User: The target is an aminotransferase class I/II-fold pyridoxal phosphate-dependent enzyme from Morganellaceae, possibly one domain of it.
Target sequence: MTGIVREWLEQGEAEKLEQKKRRDAKARQKIVSRIFADLPHIAHPGGYFLWIPLPENVRCDAVISRLRAANIAVSPAESYAVTRDIPQAIRVAVSTLPYDDLESALMTVRDTIFYLMDL
Starting binder, a 73-residue minibinder: SPARRPLSLEEERERVREAARREGLDPERAADLVARLVSRINGAEITQFALEPSPRGVRLTLLVRDGREYTLD

Backbone model:
Amino acid sequence: MTGIVREWLEQGEAEKLEQKKRRDAKARQKIVSRIFADLPHIAHPGGYFLWIPLPENVRCDAVISRLRAANIAVSPAESYAVTRDIPQAIRVAVSTLPYDDLESALMTVRDTIFYLMDL
Amino acid sequence: SPARRPLSLEEERERVREAARREGLDPERAADLVARLVSRINGAEITQFALEPSPRGVRLTLLVRDGREYTLD
């Protein structure tokens, strides 16, 4: 009896945590969508990530270097597609910061890419 | 429009190996993760990948066309 009841309670707690994660991910993705409305990007409503393909004139290493100087760590990413031209991208995790800090960091990412596009 | 052929697994591994070298990460570990992740995605089309440091050396993240991520380290 106790093992079955305990299993039911643990399942209920897991479902609540999963729902909380989905709501949190949705909230973060709304911030992403707003800030990156004018840039191509790839995200998922339940995901904790953002992939930003870089324009052809924008180098991945330049983006990463400038963001690192602003204390924003992002990952270099590459197209896995079959083309011989390998478009560069960055991957941004959006899971850990408070929402206001996330918004500020994402605006810095966006502004850095716009700045480098115009050079 | 010209179609590009799919990469073989070895071509995919070499692409990731080269990226790992550029980032100062273990290239053979990264290539090993490709084979392991590709077997898990059961033929889904991979569109992008990212490499980052991890306590196990390297973390590989694959993005597939439907927008899902798959990660292993």
Structures and outcomes alike are computed here: a model predicts how well each binder engages the target, and nothing has been measured. The first candidate carries p.Leu51Ala, in the binder's strand 1. What does it do?

Advisor: This mutation is expected to leave affinity about where it was, so the starting design remains the running best. Leu51 only grazes Ser75 and Pro76 of the target, and Ala51 keeps just a light touch on Pro76. Probably the leucine was contributing little there, so trimming it costs little.

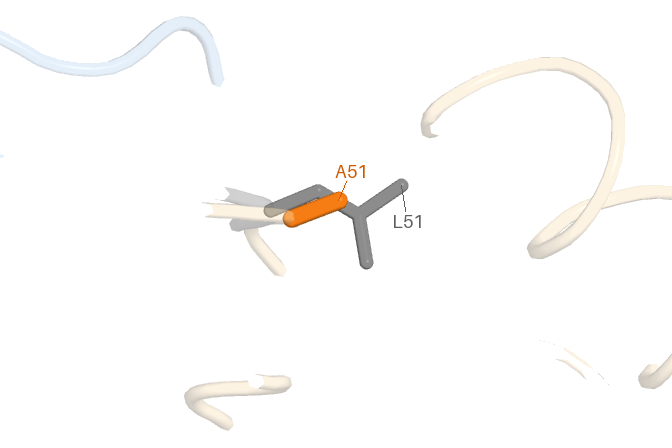
Close-up of p.Leu51Ala, with the old side chain in gray and the new one in orange; target residues would be blue, but none is close enough to be drawn. Here and below, any dashes link polar atoms that lie close in one sampled model; the description keeps to bonds found in a majority of the models.

User: Next is p.Leu63Met, in the binder's strand 2. How does that candidate compare?

Advisor: It is expected to reduce affinity, and Leu63 stays. In the running best, Leu63 rests against the target's Ile42 and Trp51, a greasy patch that suits a nonpolar side chain. Met63 is not placed with any confidence. Since methionine is also nonpolar and of similar size, the contacts don't explain why the prediction turns against it.

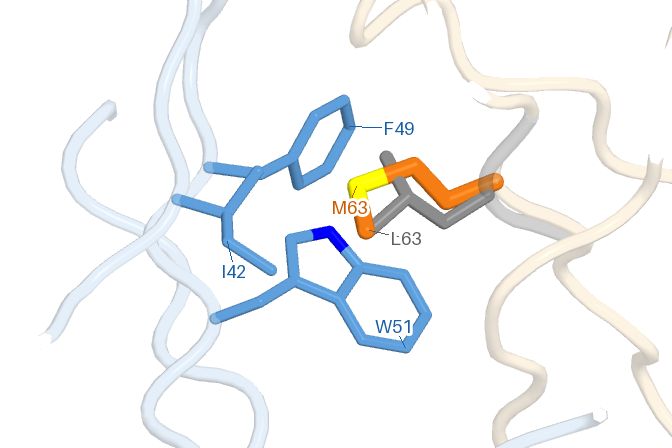
Close-up of p.Leu63Met beside the target's Ile42, Phe49 and Trp51.

User: What about p.Arg5Glu, which reverses a charge in the loop before helix 1?

Advisor: Little change in affinity is expected, and the running best keeps Arg5. The arginine brushes the target's Val82, and the glutamate does much the same. A contact this slight probably gives the charge little to act on.

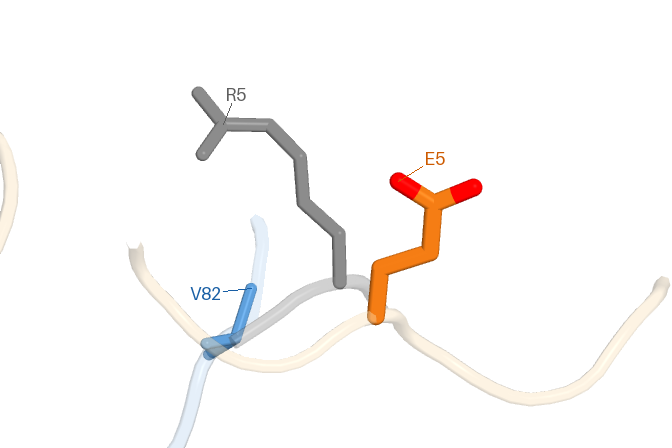
Close-up of p.Arg5Glu near the target's Val82.

User: And p.Ala19Glu, on helix 1?

Advisor: That candidate is expected to reduce affinity, so it is set aside. Ala19 lightly touches Glu78 of the target; Glu19 has no reliably predicted position. The likely problem is charge: the mutation brings a second acidic side chain close to an acidic target residue, and like charges repel.

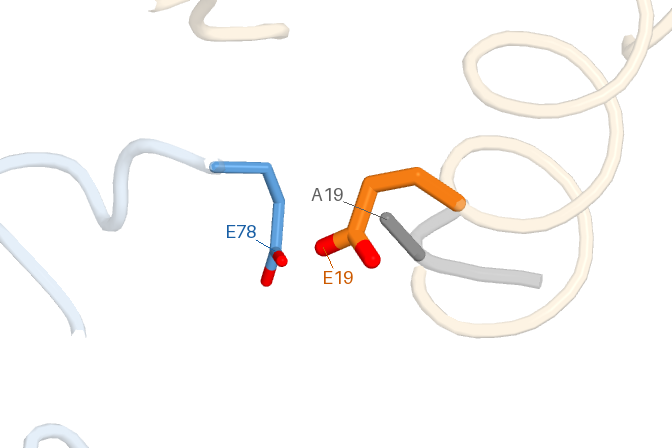
Close-up of p.Ala19Glu near the target's Glu78.

User: Back in the first loop, the next candidate has p.Arg4Lys. Does keeping the positive charge keep the binding?

Advisor: Yes, as far as the prediction goes: affinity is expected to hold roughly level, and the running best is unchanged. Arg4 lies against the target's Val82 and Thr83, whereas Lys4 sits on Ala81 instead. Meanwhile the binder's Arg5 settles onto Val82. The neighbor may be making up for the contact that residue 4 gives up.

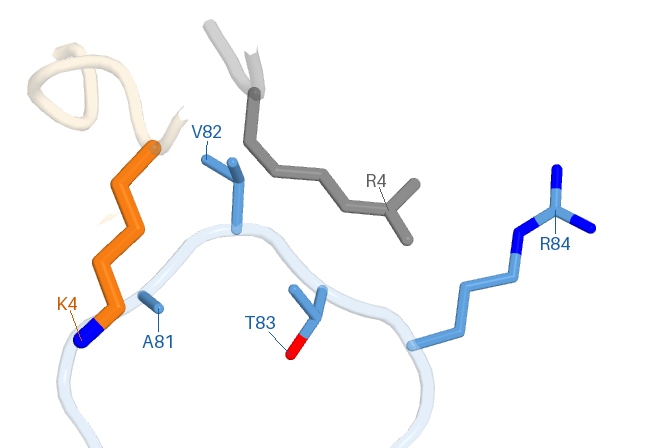
Close-up of p.Arg4Lys near the target's Ala81, Val82, Thr83 and Arg84.

User: Residue 5 again, this time p.Arg5Leu. What does a greasy side chain do there?

Advisor: It is expected to make no real difference to affinity, and Arg5 is retained. The arginine's faint contact with Val82 disappears, and Leu5 finds no lasting partner on the target. Positive, negative and nonpolar side chains have now all come out about equal here, which suggests that the interface hardly depends on this position.

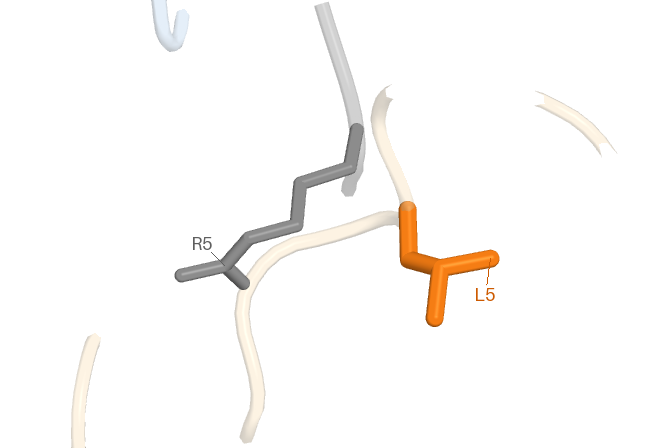
Close-up of p.Arg5Leu, with the old binder laid onto the new pose; no target residue is close enough to be drawn.

User: Now p.Leu51Arg, at the strand 1 position where alanine was tried.

Advisor: This one is expected to reduce affinity sharply, and Leu51 stays. Leucine's light contacts with Ser75 and Pro76 give way to an arginine whose placement the model cannot settle. Alanine was tolerated at the same spot, so the loss probably comes from introducing a long, charged side chain rather than from removing leucine.

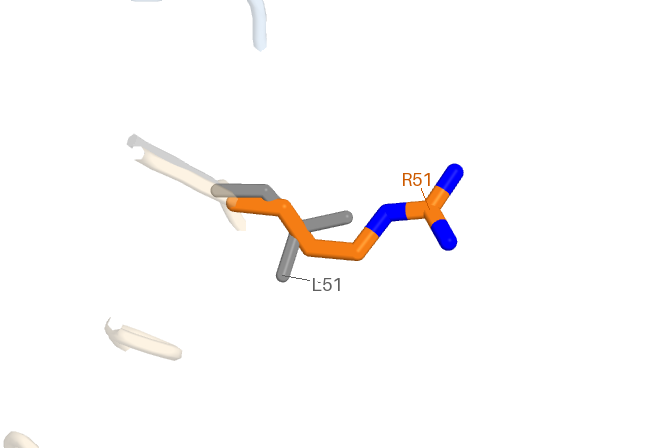
Close-up of p.Leu51Arg; no target residue is close enough to be drawn.

User: What happens with p.Glu69Gln, in strand 3? It removes a charge but barely alters the size.

Advisor: Affinity is expected to be reduced, so the running best keeps Glu69. That glutamate does several jobs: it lies against the target's Phe49 and Trp51, hydrogen-bonds to Trp51 and forms a salt bridge with Arg91. Gln69 has none of these and instead hydrogen-bonds to the backbone of His41. The whole pose shifts too. Binder Glu23 picks up a salt bridge with Arg91, but Arg15 loses its hydrogen bond to the backbone of Ser79, and binder Phe49 loses its backbone pairing with Glu78. A plausible root is the missing negative charge, as neutral glutamine cannot form a salt bridge with Arg91.

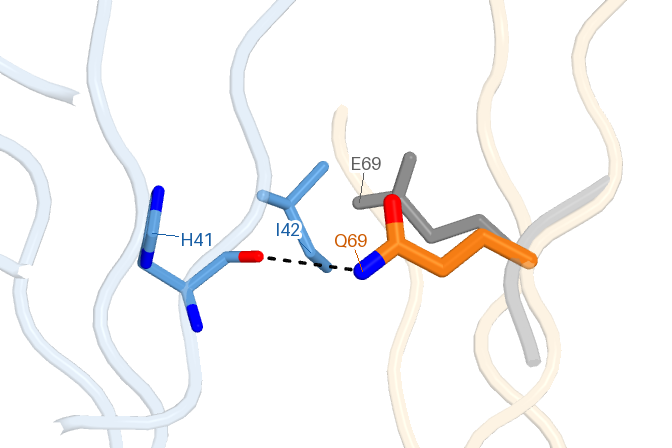
Close-up of p.Glu69Gln near the target's His41 and Ile42, with the old binder laid onto the new pose.

User: Position 19 returns with p.Ala19Ser. Does a small polar side chain fare differently from glutamate?

Advisor: It does: affinity is expected to stay about the same, though that is not enough to replace Ala19. Serine turns alanine's light touch on Glu78 into a hydrogen bond, yet the prediction doesn't improve. Being small and uncharged, serine probably avoids the repulsion suspected for glutamate.

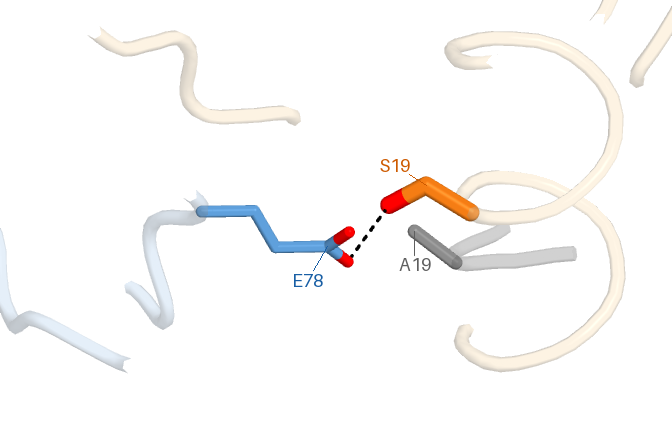
Close-up of p.Ala19Ser near the target's Glu78.

User: The next candidate has p.Asp66Glu, in the loop before strand 3. The charge is the same and the side chain slightly longer.

Advisor: This mutation is expected to enhance affinity, and it is carried forward, so the running best now has Glu66. The contacts don't explain the gain. Asp66 just reaches the target's His44, while Glu66 holds no steady contact at all, and elsewhere binder Glu52 loses its salt bridge with Arg91. The improvement is best taken as a prediction without a visible cause.

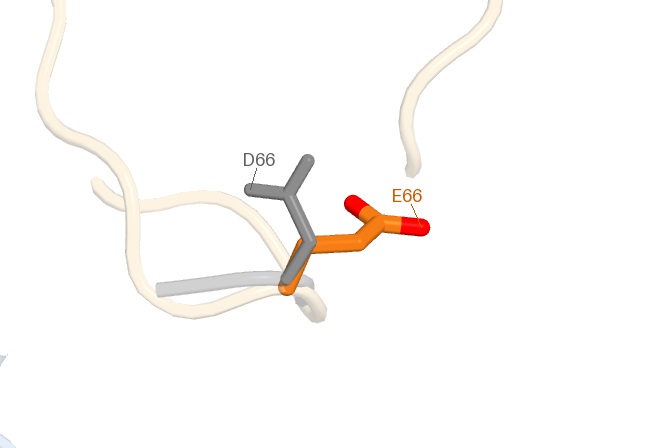
Close-up of p.Asp66Glu; no target residue is close enough to be drawn.

User: On that new background, what does p.Leu7Tyr do in the first loop?

Advisor: Affinity is expected to be essentially unchanged, and Leu7 stays in the running best. The leucine lies against the target's Tyr80 and Val82; Tyr7 makes only weak contact with Ala81 and Val82. The larger aromatic ring gains no firmer hold, but the prediction doesn't penalize it either.

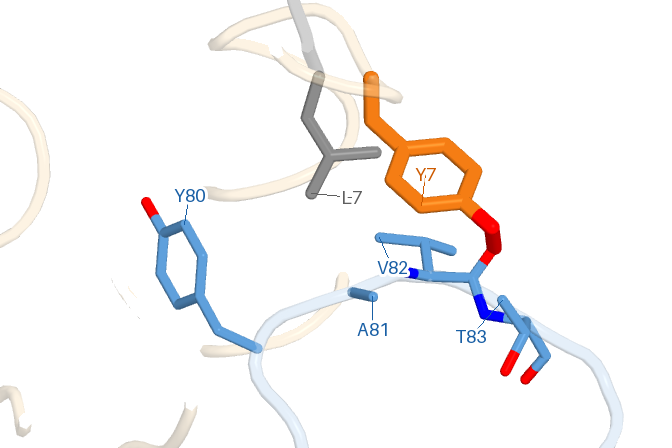
Close-up of p.Leu7Tyr near the target's Tyr80, Ala81, Val82 and Thr83.

User: Strand 3 once more, with p.Glu69Pro.

Advisor: A large drop in affinity is expected, and Glu69 is kept. As before, the glutamate contacts Phe49 and Trp51, hydrogen-bonds to Trp51 and pairs with Arg91. Pro69 has no dependable pose. Proline's side chain carries neither charge nor polar group, so it can replace neither the salt bridge nor the hydrogen bond. Proline also tends to disrupt strands, which may be why it fares worse than glutamine did.

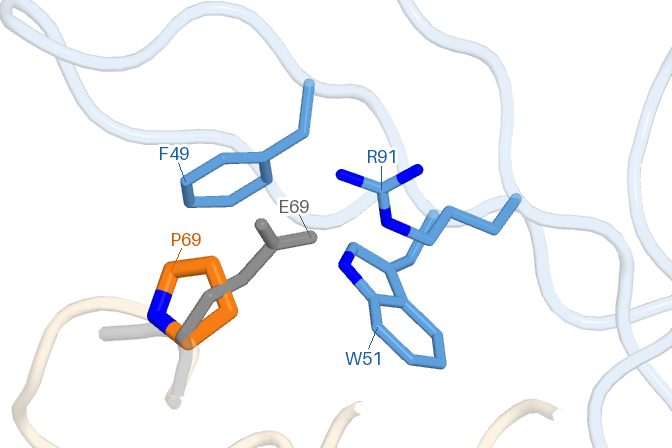
Close-up of p.Glu69Pro near the target's Phe49, Trp51 and Arg91, with the variant laid onto the earlier design's pose.

User: On helix 1, consider p.Glu12Tyr, which would put an aromatic ring near the target's Tyr80.

Advisor: It is expected to reduce affinity by a wide margin, so Glu12 remains. Both side chains lie against Tyr80, so that contact survives. Around it, Arg15 moves onto Tyr80, losing its hydrogen bond to the backbone of Ala81 and its contact with Ile86, while Glu52 regains a salt bridge with Arg91. This mixture of gains and losses doesn't account for so large a fall, though the bulkier tyrosine may be what displaces Arg15.

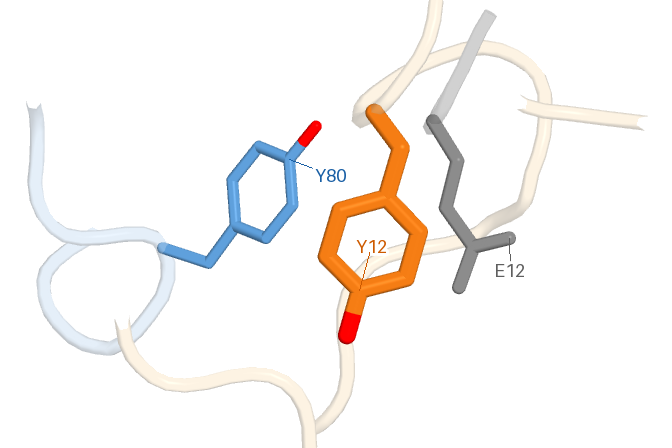
Close-up of p.Glu12Tyr near the target's Tyr80.

User: And p.Ala3Asp, close to the start of the binder?

Advisor: No meaningful change in affinity is expected, and Ala3 stays. Alanine has no steady contact with the target, and Asp3 manages only a faint one with Thr83. The position probably lies too far out for its charge to matter much.

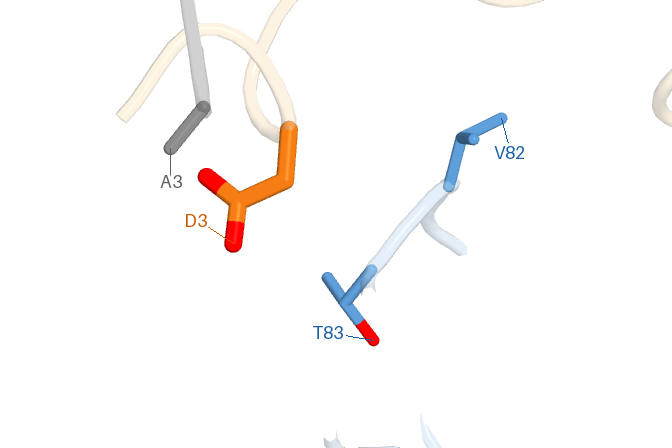
Close-up of p.Ala3Asp near the target's Val82 and Thr83.

User: The next candidate has p.Phe49Met, in the middle of strand 1. It swaps a ring for a flexible, nonpolar chain.

Advisor: It is expected to enhance affinity, and the running best now carries Met49 alongside Glu66. The residue's own contacts hold: its backbone still hydrogen-bonds with the target's Glu78, and its side chain still lies against Glu78 and Tyr80. Nearby, Arg15 moves onto Tyr80 and binder Leu63 reaches the target's Phe49, but Arg15 gives up a hydrogen bond to the backbone of Ala81, and Gln48 leaves Glu78. Methionine evidently preserves the local contacts without a ring; the new Leu63 contact may help, though that is only an inference.

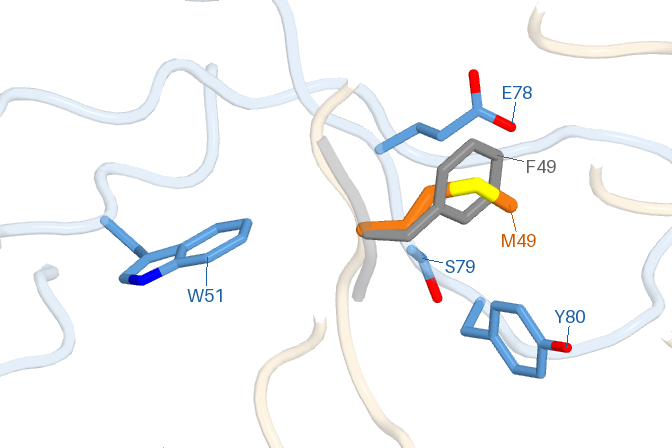
Close-up of p.Phe49Met near the target's Trp51, Glu78, Ser79 and Tyr80.

User: What about p.Glu23Arg, a charge reversal on helix 1?

Advisor: This mutation is expected to enhance affinity, and Arg23 joins the running best. Glu23 simply lies against Pro76. Arg23 keeps that contact and adds a salt bridge with the target's Glu78 and a hydrogen bond to Gln88, while Arg15 now also touches Val82. The likely reason is charge: a positive side chain suits acidic Glu78 better than a negative one.

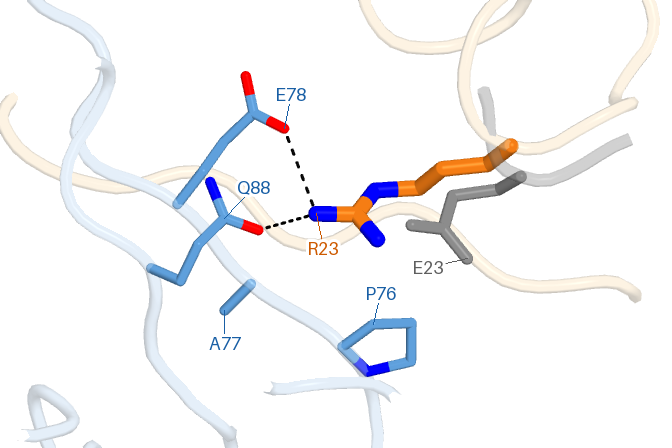
Close-up of p.Glu23Arg near the target's Pro76, Ala77, Glu78 and Gln88.

User: Which design is the overall best, then?

Advisor: The last running best, which combines p.Asp66Glu, p.Phe49Met and p.Glu23Arg. Its predicted affinity is far better than the starting design's, and its interface is modelled with confidence.
Final binder sequence: SPARRPLSLEEERERVREAARRRGLDPERAADLVARLVSRINGAEITQMALEPSPRGVRLTLLVREGREYTLD

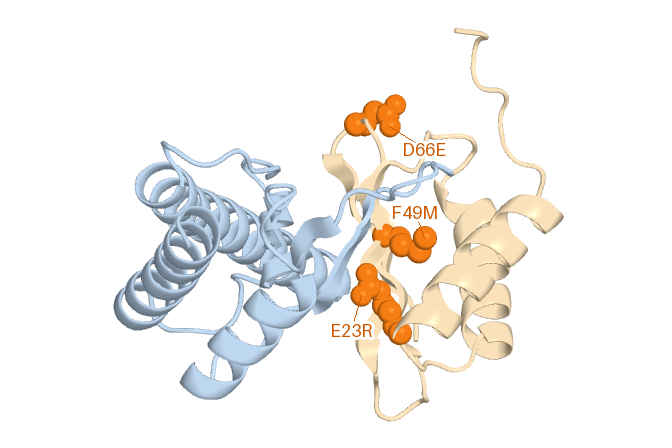
The whole final complex, with the target in pale blue, the binder in pale orange and the side chains that differ from the start as orange spheres.

User: What does this target want from a binder?

Advisor: The predictions favor three things. First, positive charge from helix 1 around the target's Glu78: in the final model Arg15, Arg22 and Arg23 all form salt bridges with it. Avoid acid nearby, as p.Ala19Glu suggests; a small residue such as alanine or serine suffices at 19.

Second, keep a glutamate at 69, where it meets Phe49, Trp51 and Arg91. Both replacements, glutamine and proline, are predicted to weaken binding. Glu12, beside Tyr80, also looks worth keeping, since tyrosine there is strongly disfavored.

Third, use nonpolar side chains along the strands: leucine at 63 against Ile42, Phe49 and Trp51, and methionine at 49 against Tyr80. They are not interchangeable, as methionine is disfavored at 63. Position 51 accepts leucine or alanine, but not arginine. Strand 1 also pairs its backbone with Glu78 and Tyr80, through residues 49 and 47, and that pairing is worth preserving.

The first loop, at residues 3, 4, 5 and 7, tolerates every change tried, so it offers little leverage. Glutamate at 66 is favored too, but with no contact to explain it, that preference is a weaker guide for other designs.